An arginine on the target, adenylate kinase from the Microgenomates group, meets three binder side chains at once: a glutamate pairs with its charge while two aromatic rings lie against it. The binder is a helical miniprotein of 69 residues.

Target sequence: MNLIILGAPGSGKSTQAKLLADALCLPCLEASNLLYFLSQENSEKGRVVKKAMAEGSLVADNLAVAAMDEQLVSPNYQKGVVIDGFPRSLGQAQKFKLPIDKVLYIDVSDKENTQRLFKRGRPDDMPETIRKRLTIYHQETEPVLDFYARQGRLIKVDGERPIELIHKDILKKIKK

Starting binder: SKEYEELLEKIMSDEKARESFLSILEDGFFYGGEKEVREIFSKEDLAKIAKKMGLDPELFERFLLRFFQ

The two are predicted to dock like this:
């Protein structure tokens, strides 16, 4: 079973992705760390990725999809995967080769996302940058929701509840 | 470069700095590279972020944007 977890910045999607992966005994692939970890591999792939990054030759949609496709050929993912935070654009969703069973969207209002990120207090969690990230999410990632909804694969989950209730709701909606 | 290695080690040793740095890389990698990073973060924003991490603002900006060049 191949699952995607999506949500705007601050939605808690990564917490839910880890809980779901653990409950299903599946690996969780966190897209946010993929590029950095690939660049640190002592391998031909790591050298190619590192060189591409250093030379500014990254082509966003193609390279992101290629990195995900390459990672997913590992035996670790043969029985399924929970993917956290990818695809992030329609172009990526259209090019991504892995067959997807369900996409879970953790639905949280921009007001609540903003409050959560401000309380999180990372160096980059400033009011203006939070607003810009949410704007980009709505412009670039929301079309991905439509893409999977038209395939009958999208499951919307109310993310403005306690973590445990969200997790139980996800398990109920995934069924099996 | 030794400067970049020391910078990276300092970033990765602090959980909030590490997570912030990786989040900015994510914006560039998955949304449109340097152009997207610059739309989210002005030069002044990156300088504020670097100062919160205890880093030289010009060195931090050069290192960060190197990932998208």
């Amino acid at each position: 079973m191949n699952l995607i977890i999506l949500g705007a910045p601050g939605s808690g999607k990564s917490t839910q992705a880890k809980l779901l992966a653990d409950a299903l005994c599946l690996p969780c692939l966190e897209a946010s760390n993929l590029l950095y970890f690939l660049s640190q591999e002592n391998s031909e792939k790591g050298r190619v990725v590192k060189k591409a990054m250093a030379e500014g030759s990254l082509v966003a949609d193609n390279l992101a999809v290629a990195a995900m496709d390459e990672q997913l050929v590992s035996p670790n993912y043969q029985k399924g995967v929970v993917i956290d935070g990818f695809p992030r654009s329609l172009g990526q969703a259209q090019k991504f080769k892995l067959p997807i069973d369900k996409v879970l969207y953790i639905d949280v209002s921009d007001k609540e996302n903003t409050q959560r990120l401000f309380k999180r207090g990372r160096p980059d969690d400033m009011p203006e940058t939070i607003r810009k990230r949410l704007t980009i999410y709505h412009q670039e990632t929301e079309p991905v929701l439509d893409f999977y909804a038209r395939q009958g694969r999208l499951i919307k989950v109310d993310g403005e509840r306690p973590i445990e209730l969200i997790h139980k709701d996800i398990l109920k909606k995934i069924k099996k | 470069s030794k400067e970049y290695e020391e910078l990276l080690e300092k970033i990765m040793s602090d959980e909030k700095a590490r997570e912030s740095f990786l989040s900015i890389l994510e914006d560039g990698f998955f949304y449109g590279g340097e152009k997207e990073v610059r739309e989210i973060f002005s030069k002044e924003d990156l300088a504020k972020i670097a100062k919160k991490m205890g880093l030289d603002p010009e060195l931090f900006e050069r290192f960060l944007l190197r990932f998208f060049q």

That arginine is Arg88. The binder's second helix runs past it and also reaches the target's Arg122–Asp124 loop. Every structure and binding outcome here comes from computation, with nothing measured. Each mutant is made from, and compared with, the best binder so far, called the working design.

## Positions 30 and 68

What does F30M+F68Y do?

Prediction: Computed binding goes down. Binder Met30 keeps the ring's contacts with target Phe86 and Arg88 but loses Ala31 and Ala64, suggesting a poorer fit. Binder position 68 also loses its faint contacts, so either mutation may contribute.

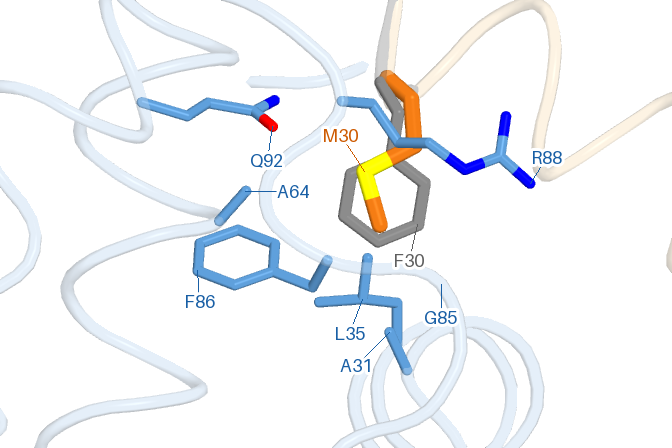
F30M near target Ala31, Ala64, Phe86 and Arg88, with the old side chain gray, the new one orange and target residues blue. Each close-up shows one of several predicted models, with close polar atoms joined by dashes; some don't hold up in repeat predictions, and the text doesn't count them.

## Positions 20 and 49

How does S20E+I49V fare?

Prediction: It ranks far worse, and the binder cannot be placed reliably. Binder Ser20 originally hydrogen-bonds to target Asp124, while Ile49 covers the same loop. Glutamate may repel that aspartate, and valine may weaken the packing.

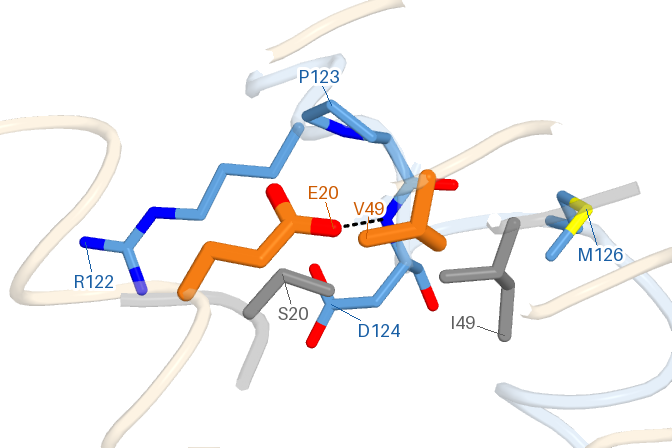
S20E+I49V beside target Arg122, Pro123, Asp124 and Met126.

## Position 67

What follows from trading a ring for a branched chain in F67L?

Prediction: The mutant is inferior by the score. Binder Leu67 retains target Met53 and adds Gly56, Ser57 and Leu58, while binder Glu36 loses target Ile136. These contacts do not readily explain the drop.

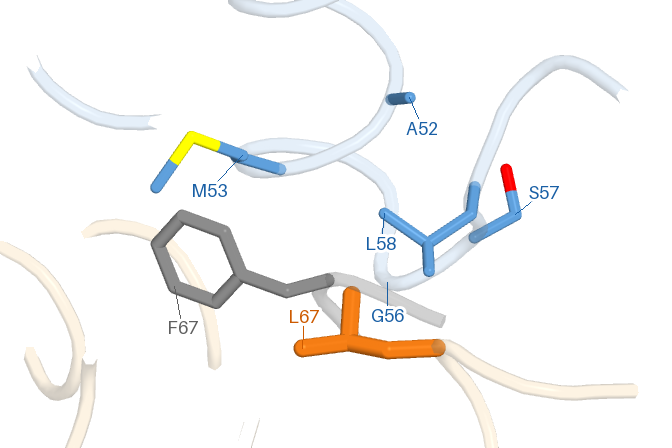
F67L near target Met53, Gly56, Ser57 and Leu58.

## Positions 22 and 30

What about two asparagines, L22N+F30N?

Prediction: The pair is predicted to diminish binding. Binder position 22 leaves target Tyr36, position 30 holds only Arg88, and neighbouring binder Phe29 loses target Leu63 and Ala64. Small polar groups probably cover these nonpolar surfaces poorly.

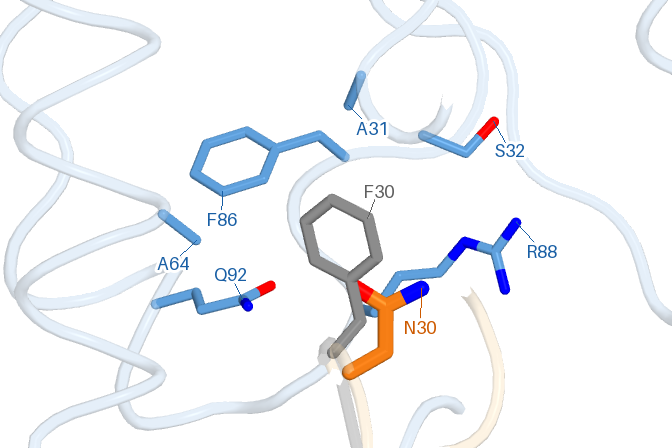
F30N amid target Ala31, Ala64, Phe86, Arg88 and Gln92.

## Positions 8 and 41

Where does L8V+F41N rank?

Prediction: Far worse, with no dependable bound arrangement. In the working design, binder Leu8 rests on target Tyr36, and binder Phe41 on target Asp124 and Thr129. Shrinking both could undermine the interface or the binder's own fold.

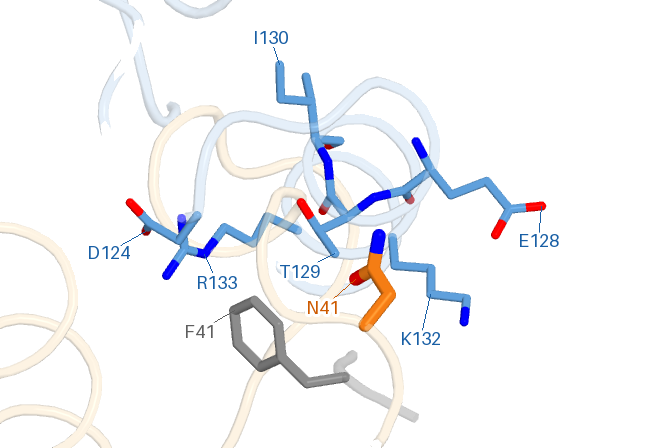
F41N, laid onto the earlier design's pose, near target Asp124, Thr129 and Arg133.

## Positions 49 and 67

How does the score respond to I49S+F67Y?

Prediction: Computed binding falls sharply, and the binder's placement becomes uncertain. Serine probably cannot replace binder Ile49 against target Pro123, Asp124 and Met126, although the added hydroxyl at binder position 67, originally beside target Met53, may also matter.

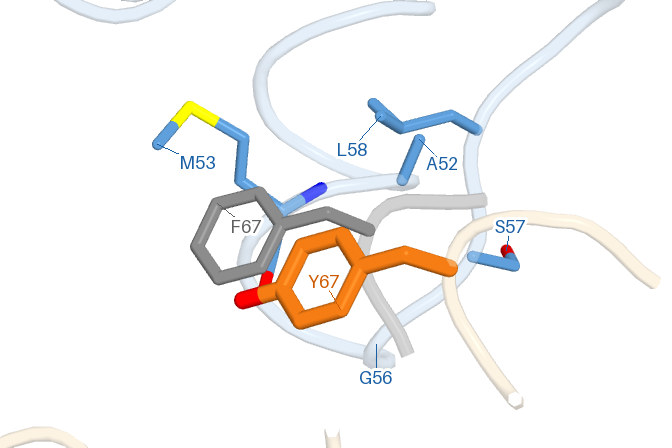
F67Y near target Met53, Gly56 and Leu58.

## Position 20

What does a positive charge, S20K, bring?

Prediction: It is predicted to be severely damaging. The hydrogen bonds to target Asp124 vanish, the binder shifts, and its Glu19 loses the salt bridge to target Arg122. Mutants with long side chains of either charge fare badly here, suggesting a need for serine's compact hydrogen bonding.

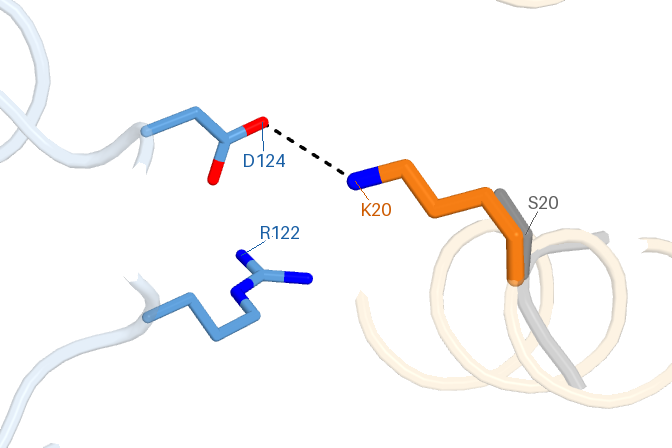
S20K near target Arg122 and Asp124, with the old binder laid onto the new pose.

## Aspartate at 36

What happens when E36D shortens an acidic side chain?

Prediction: The mutant ranks worse. Binder Glu36 lies against target Ile136, whereas aspartate only grazes it. The missing methylene probably supplies useful nonpolar contact.

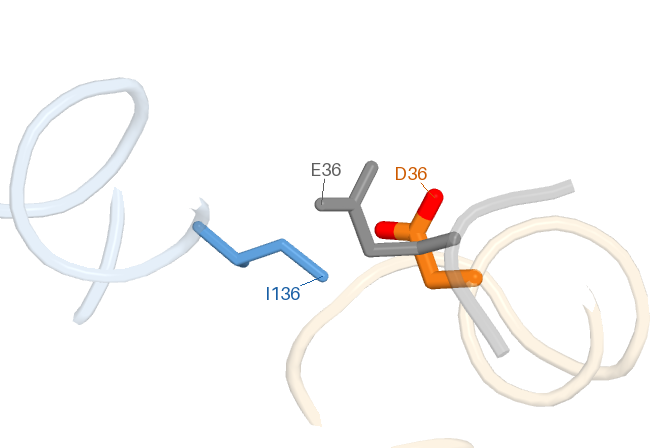
E36D beside target Ile136.

## Isoleucine at 36

And if E36I removes the charge?

Prediction: Computed binding goes up, and E36I enters the working design. The target partner is still Ile136, now met by a hydrocarbon side chain. Together with the aspartate result, this suggests that the spot rewards nonpolar surface.

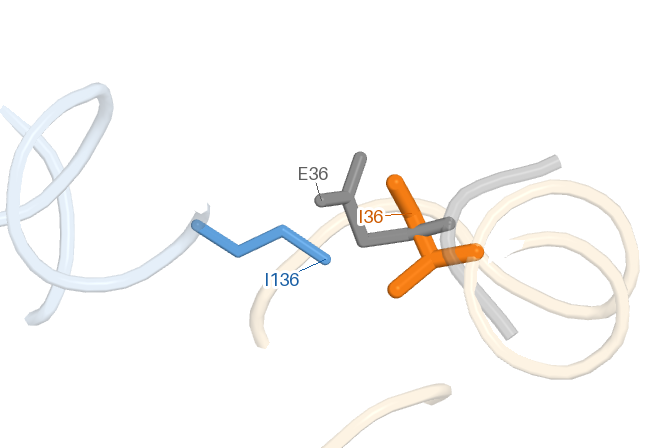
E36I beside target Ile136.

## Position 23

What does one extra methyl group, S23T, do?

Prediction: It is predicted to diminish binding. Binder Ser23 hydrogen-bonds to target Arg133, which threonine merely brushes, and binder Ile24 loses target Asp124. Branching may keep the hydroxyl from lining up.

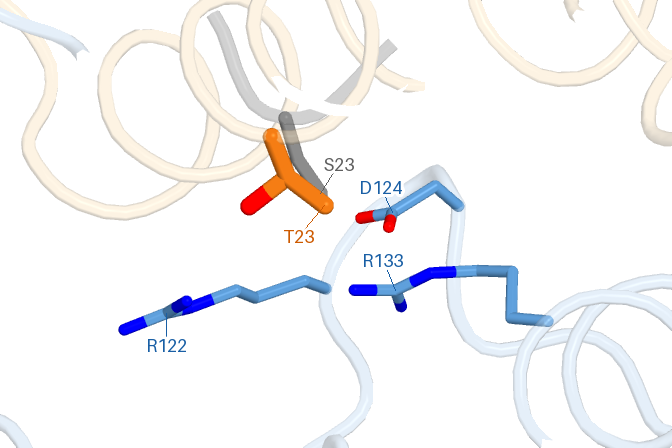
S23T among target Arg122, Asp124 and Arg133.

## Positions 30 and 68 again

How does F30Y+F68M compare?

Prediction: It is far inferior by the score. Binder Tyr30 gains a hydrogen bond to the backbone of target Ala31 but loses Ser32 and Leu35. Binder positions 29 and 68 both let go of target Met53. Lost packing may outweigh the new bond, though neither mutation is tested alone.

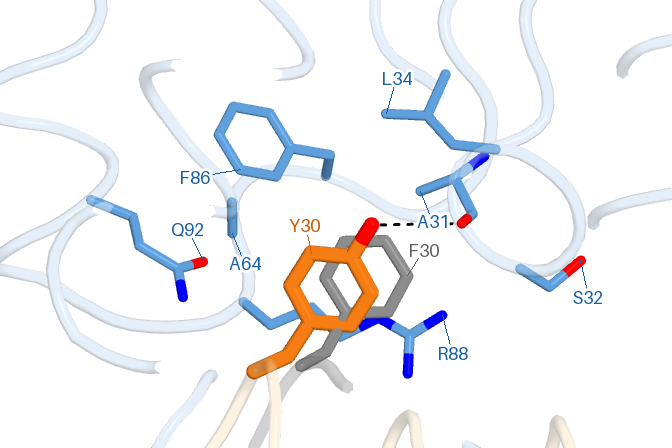
F30Y amid target Ala31, Ser32, Ala64, Phe86 and Arg88.

## Position 52

Does removing a charge with K52M matter?

Prediction: The mutation is predicted to be tolerated, with no clear gain, so binder Lys52 stays. Both side chains lean on target Pro123, a contact that presumably needs no charge.

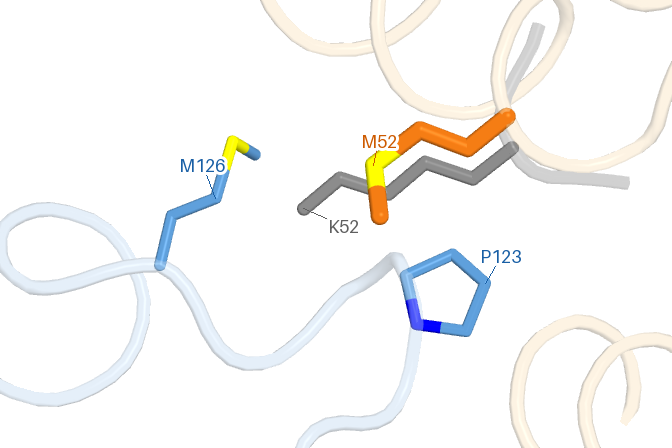
K52M near target Pro123 and Met126.

## Position 29

What is the effect of F29V?

Prediction: Computed binding goes down. Binder Phe29 spans target Leu35, Met53, Leu63 and Ala64. Valine keeps only the first two, apparently lacking the reach for the others.

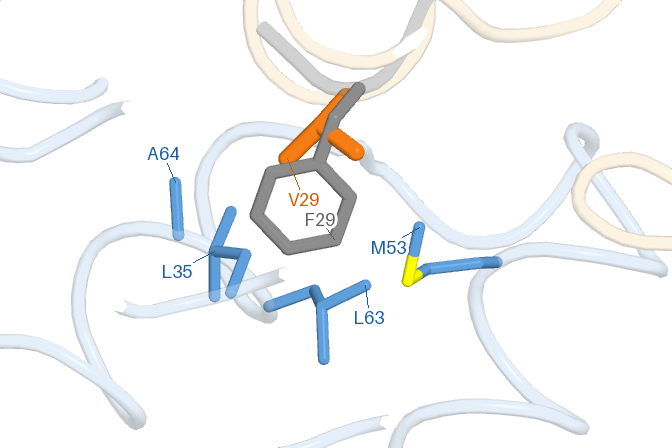
F29V among target Leu35, Met53, Leu63 and Ala64.

## Position 32

What if G32T gives a binder loop a new side chain?

Prediction: The mutant ranks far worse. Binder Gly32 only skims target Ser57, threonine finds no lasting partner, and binder Ile40 loses target Lys132. Such small changes hardly explain the drop; the loop may need a backbone shape that favors glycine.

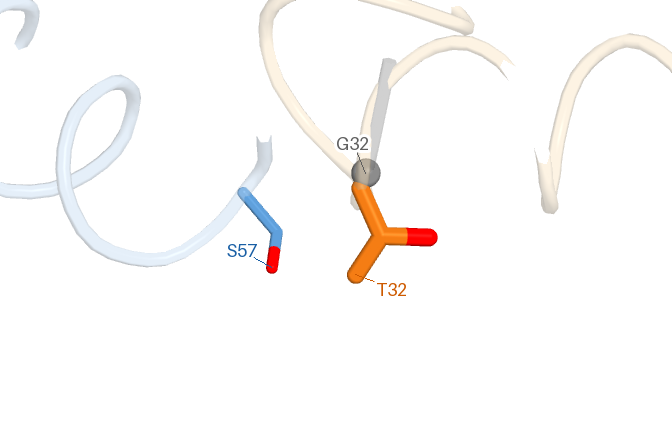
G32T near target Ser57.

## Position 45

What comes of lengthening an acid with D45E?

Prediction: Computed binding is about level, and binder Asp45 stays. Glutamate keeps target Met126, adds Thr129 and forms a salt bridge with Lys132. It also approaches target Glu128, whose repulsion may cancel the benefit.

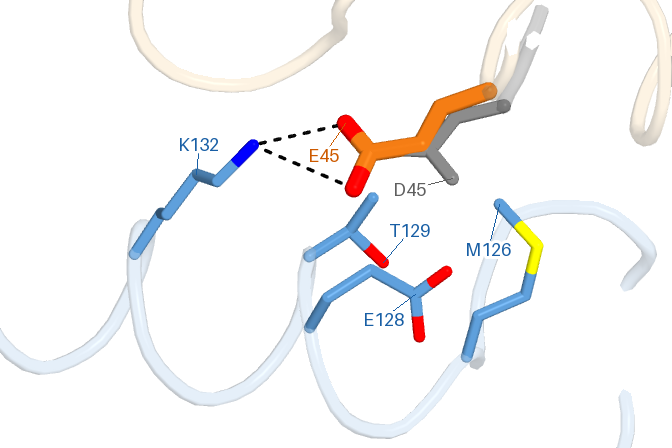
D45E near target Met126, Glu128, Thr129 and Lys132.

## Positions 8 and 29

How does L8Y+F29Q, adding one ring and removing another, turn out?

Prediction: It is superior by the score, and both mutations join the working design. The binder shifts. Its Leu8, by now without a stable contact, gives way to a tyrosine against target Met53 and Ala54. Binder Gln29 trades much of phenylalanine's packing for hydrogen bonds to the backbone of target Leu63 and Ala64, the residues valine misses. Either mutation, or the shift they produce, could account for the gain.

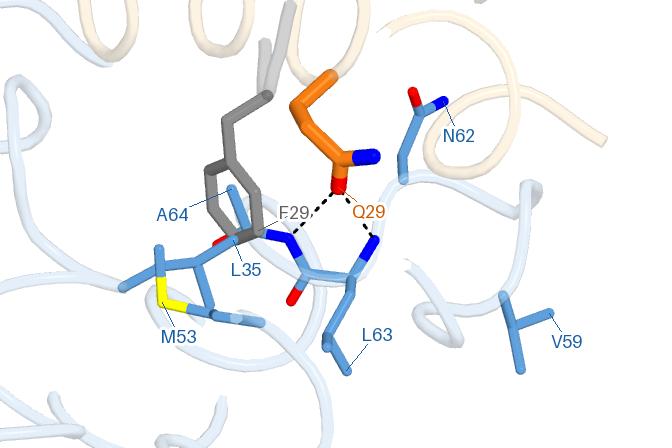
F29Q among target Leu35, Met53, Leu63 and Ala64.

## Position 19

What does the shorter acid of E19D do?

Prediction: It is predicted to boost binding and is carried forward. Binder Asp19 preserves the packing and salt bridge with target Arg122, while binder Gln29 gains a hydrogen bond to the backbone of target Ala60. A shorter link may seat the helix more favorably.

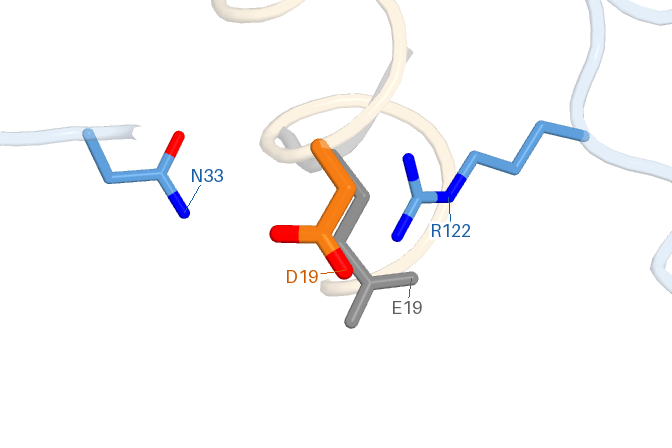
E19D with target Asn33 and Arg122.

## Position 52 again

How does a neutral amide, K52Q, rank?

Prediction: About the same, so the working design is unchanged. Binder Gln52 still touches target Pro123, and binder Glu39 loses target Ile136 at no evident cost. As with methionine, a fairly long side chain seems sufficient.

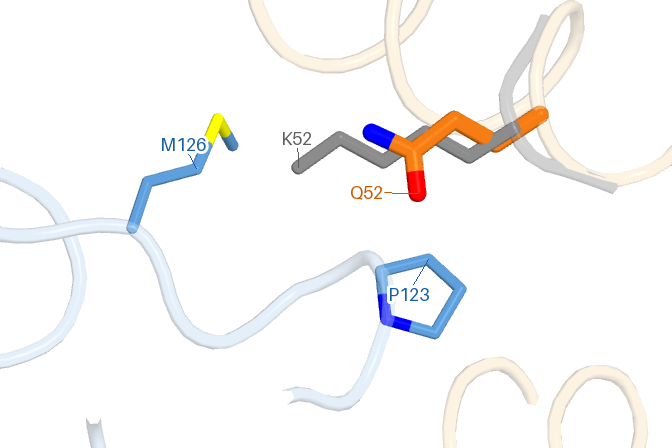
K52Q near target Pro123 and Met126.

## What the target wants

The best design carries L8Y+E19D+F29Q+E36I. It ranks far better than the start, and its interface is predicted with confidence.

Final binder: SKEYEELYEKIMSDEKARDSFLSILEDGQFYGGEKIVREIFSKEDLAKIAKKMGLDPELFERFLLRFFQ

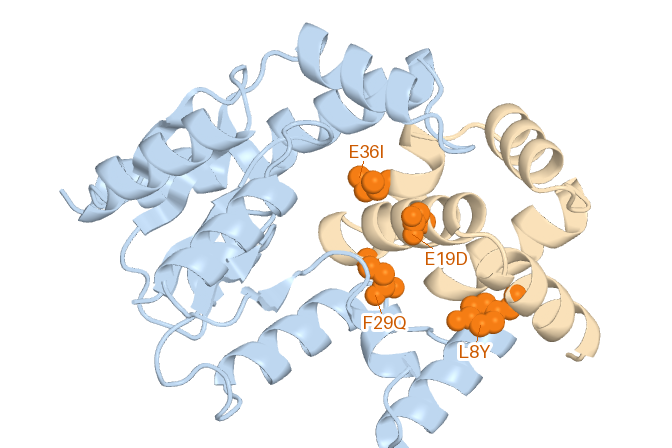
The final complex, with the target pale blue, the binder pale orange and the side chains of L8Y+E19D+F29Q+E36I as orange spheres.

The predictions favor an interface built around the binder's second helix. Its Asp19, Glu26 and Asp27 pair with target Arg122, Arg88 and Arg133 respectively, and its Tyr31 lies against Arg88 and Ile136, though positions 26, 27 and 31 are untested. Small serines at 20 and 23 supply hydrogen bonds to target Asp124 and Arg133, and phenylalanine remains the preferred residue at 30, beside target Phe86.

Around that helix, they favor nonpolar Ile36 against target Ile136, and the combination of an aromatic Tyr8 with a Gln29 that reaches the target's backbone. Binder Gly32 and Phe67 are best kept, as are the hydrophobic Leu22, Phe41 and Ile49, although the evidence for those three comes only from double mutants. Positions 45 and 52 allow some freedom.

The predictions argue against long charged residues at 20, branching at 23, short side chains at 29 or 36, and extra polar bonds bought with lost packing.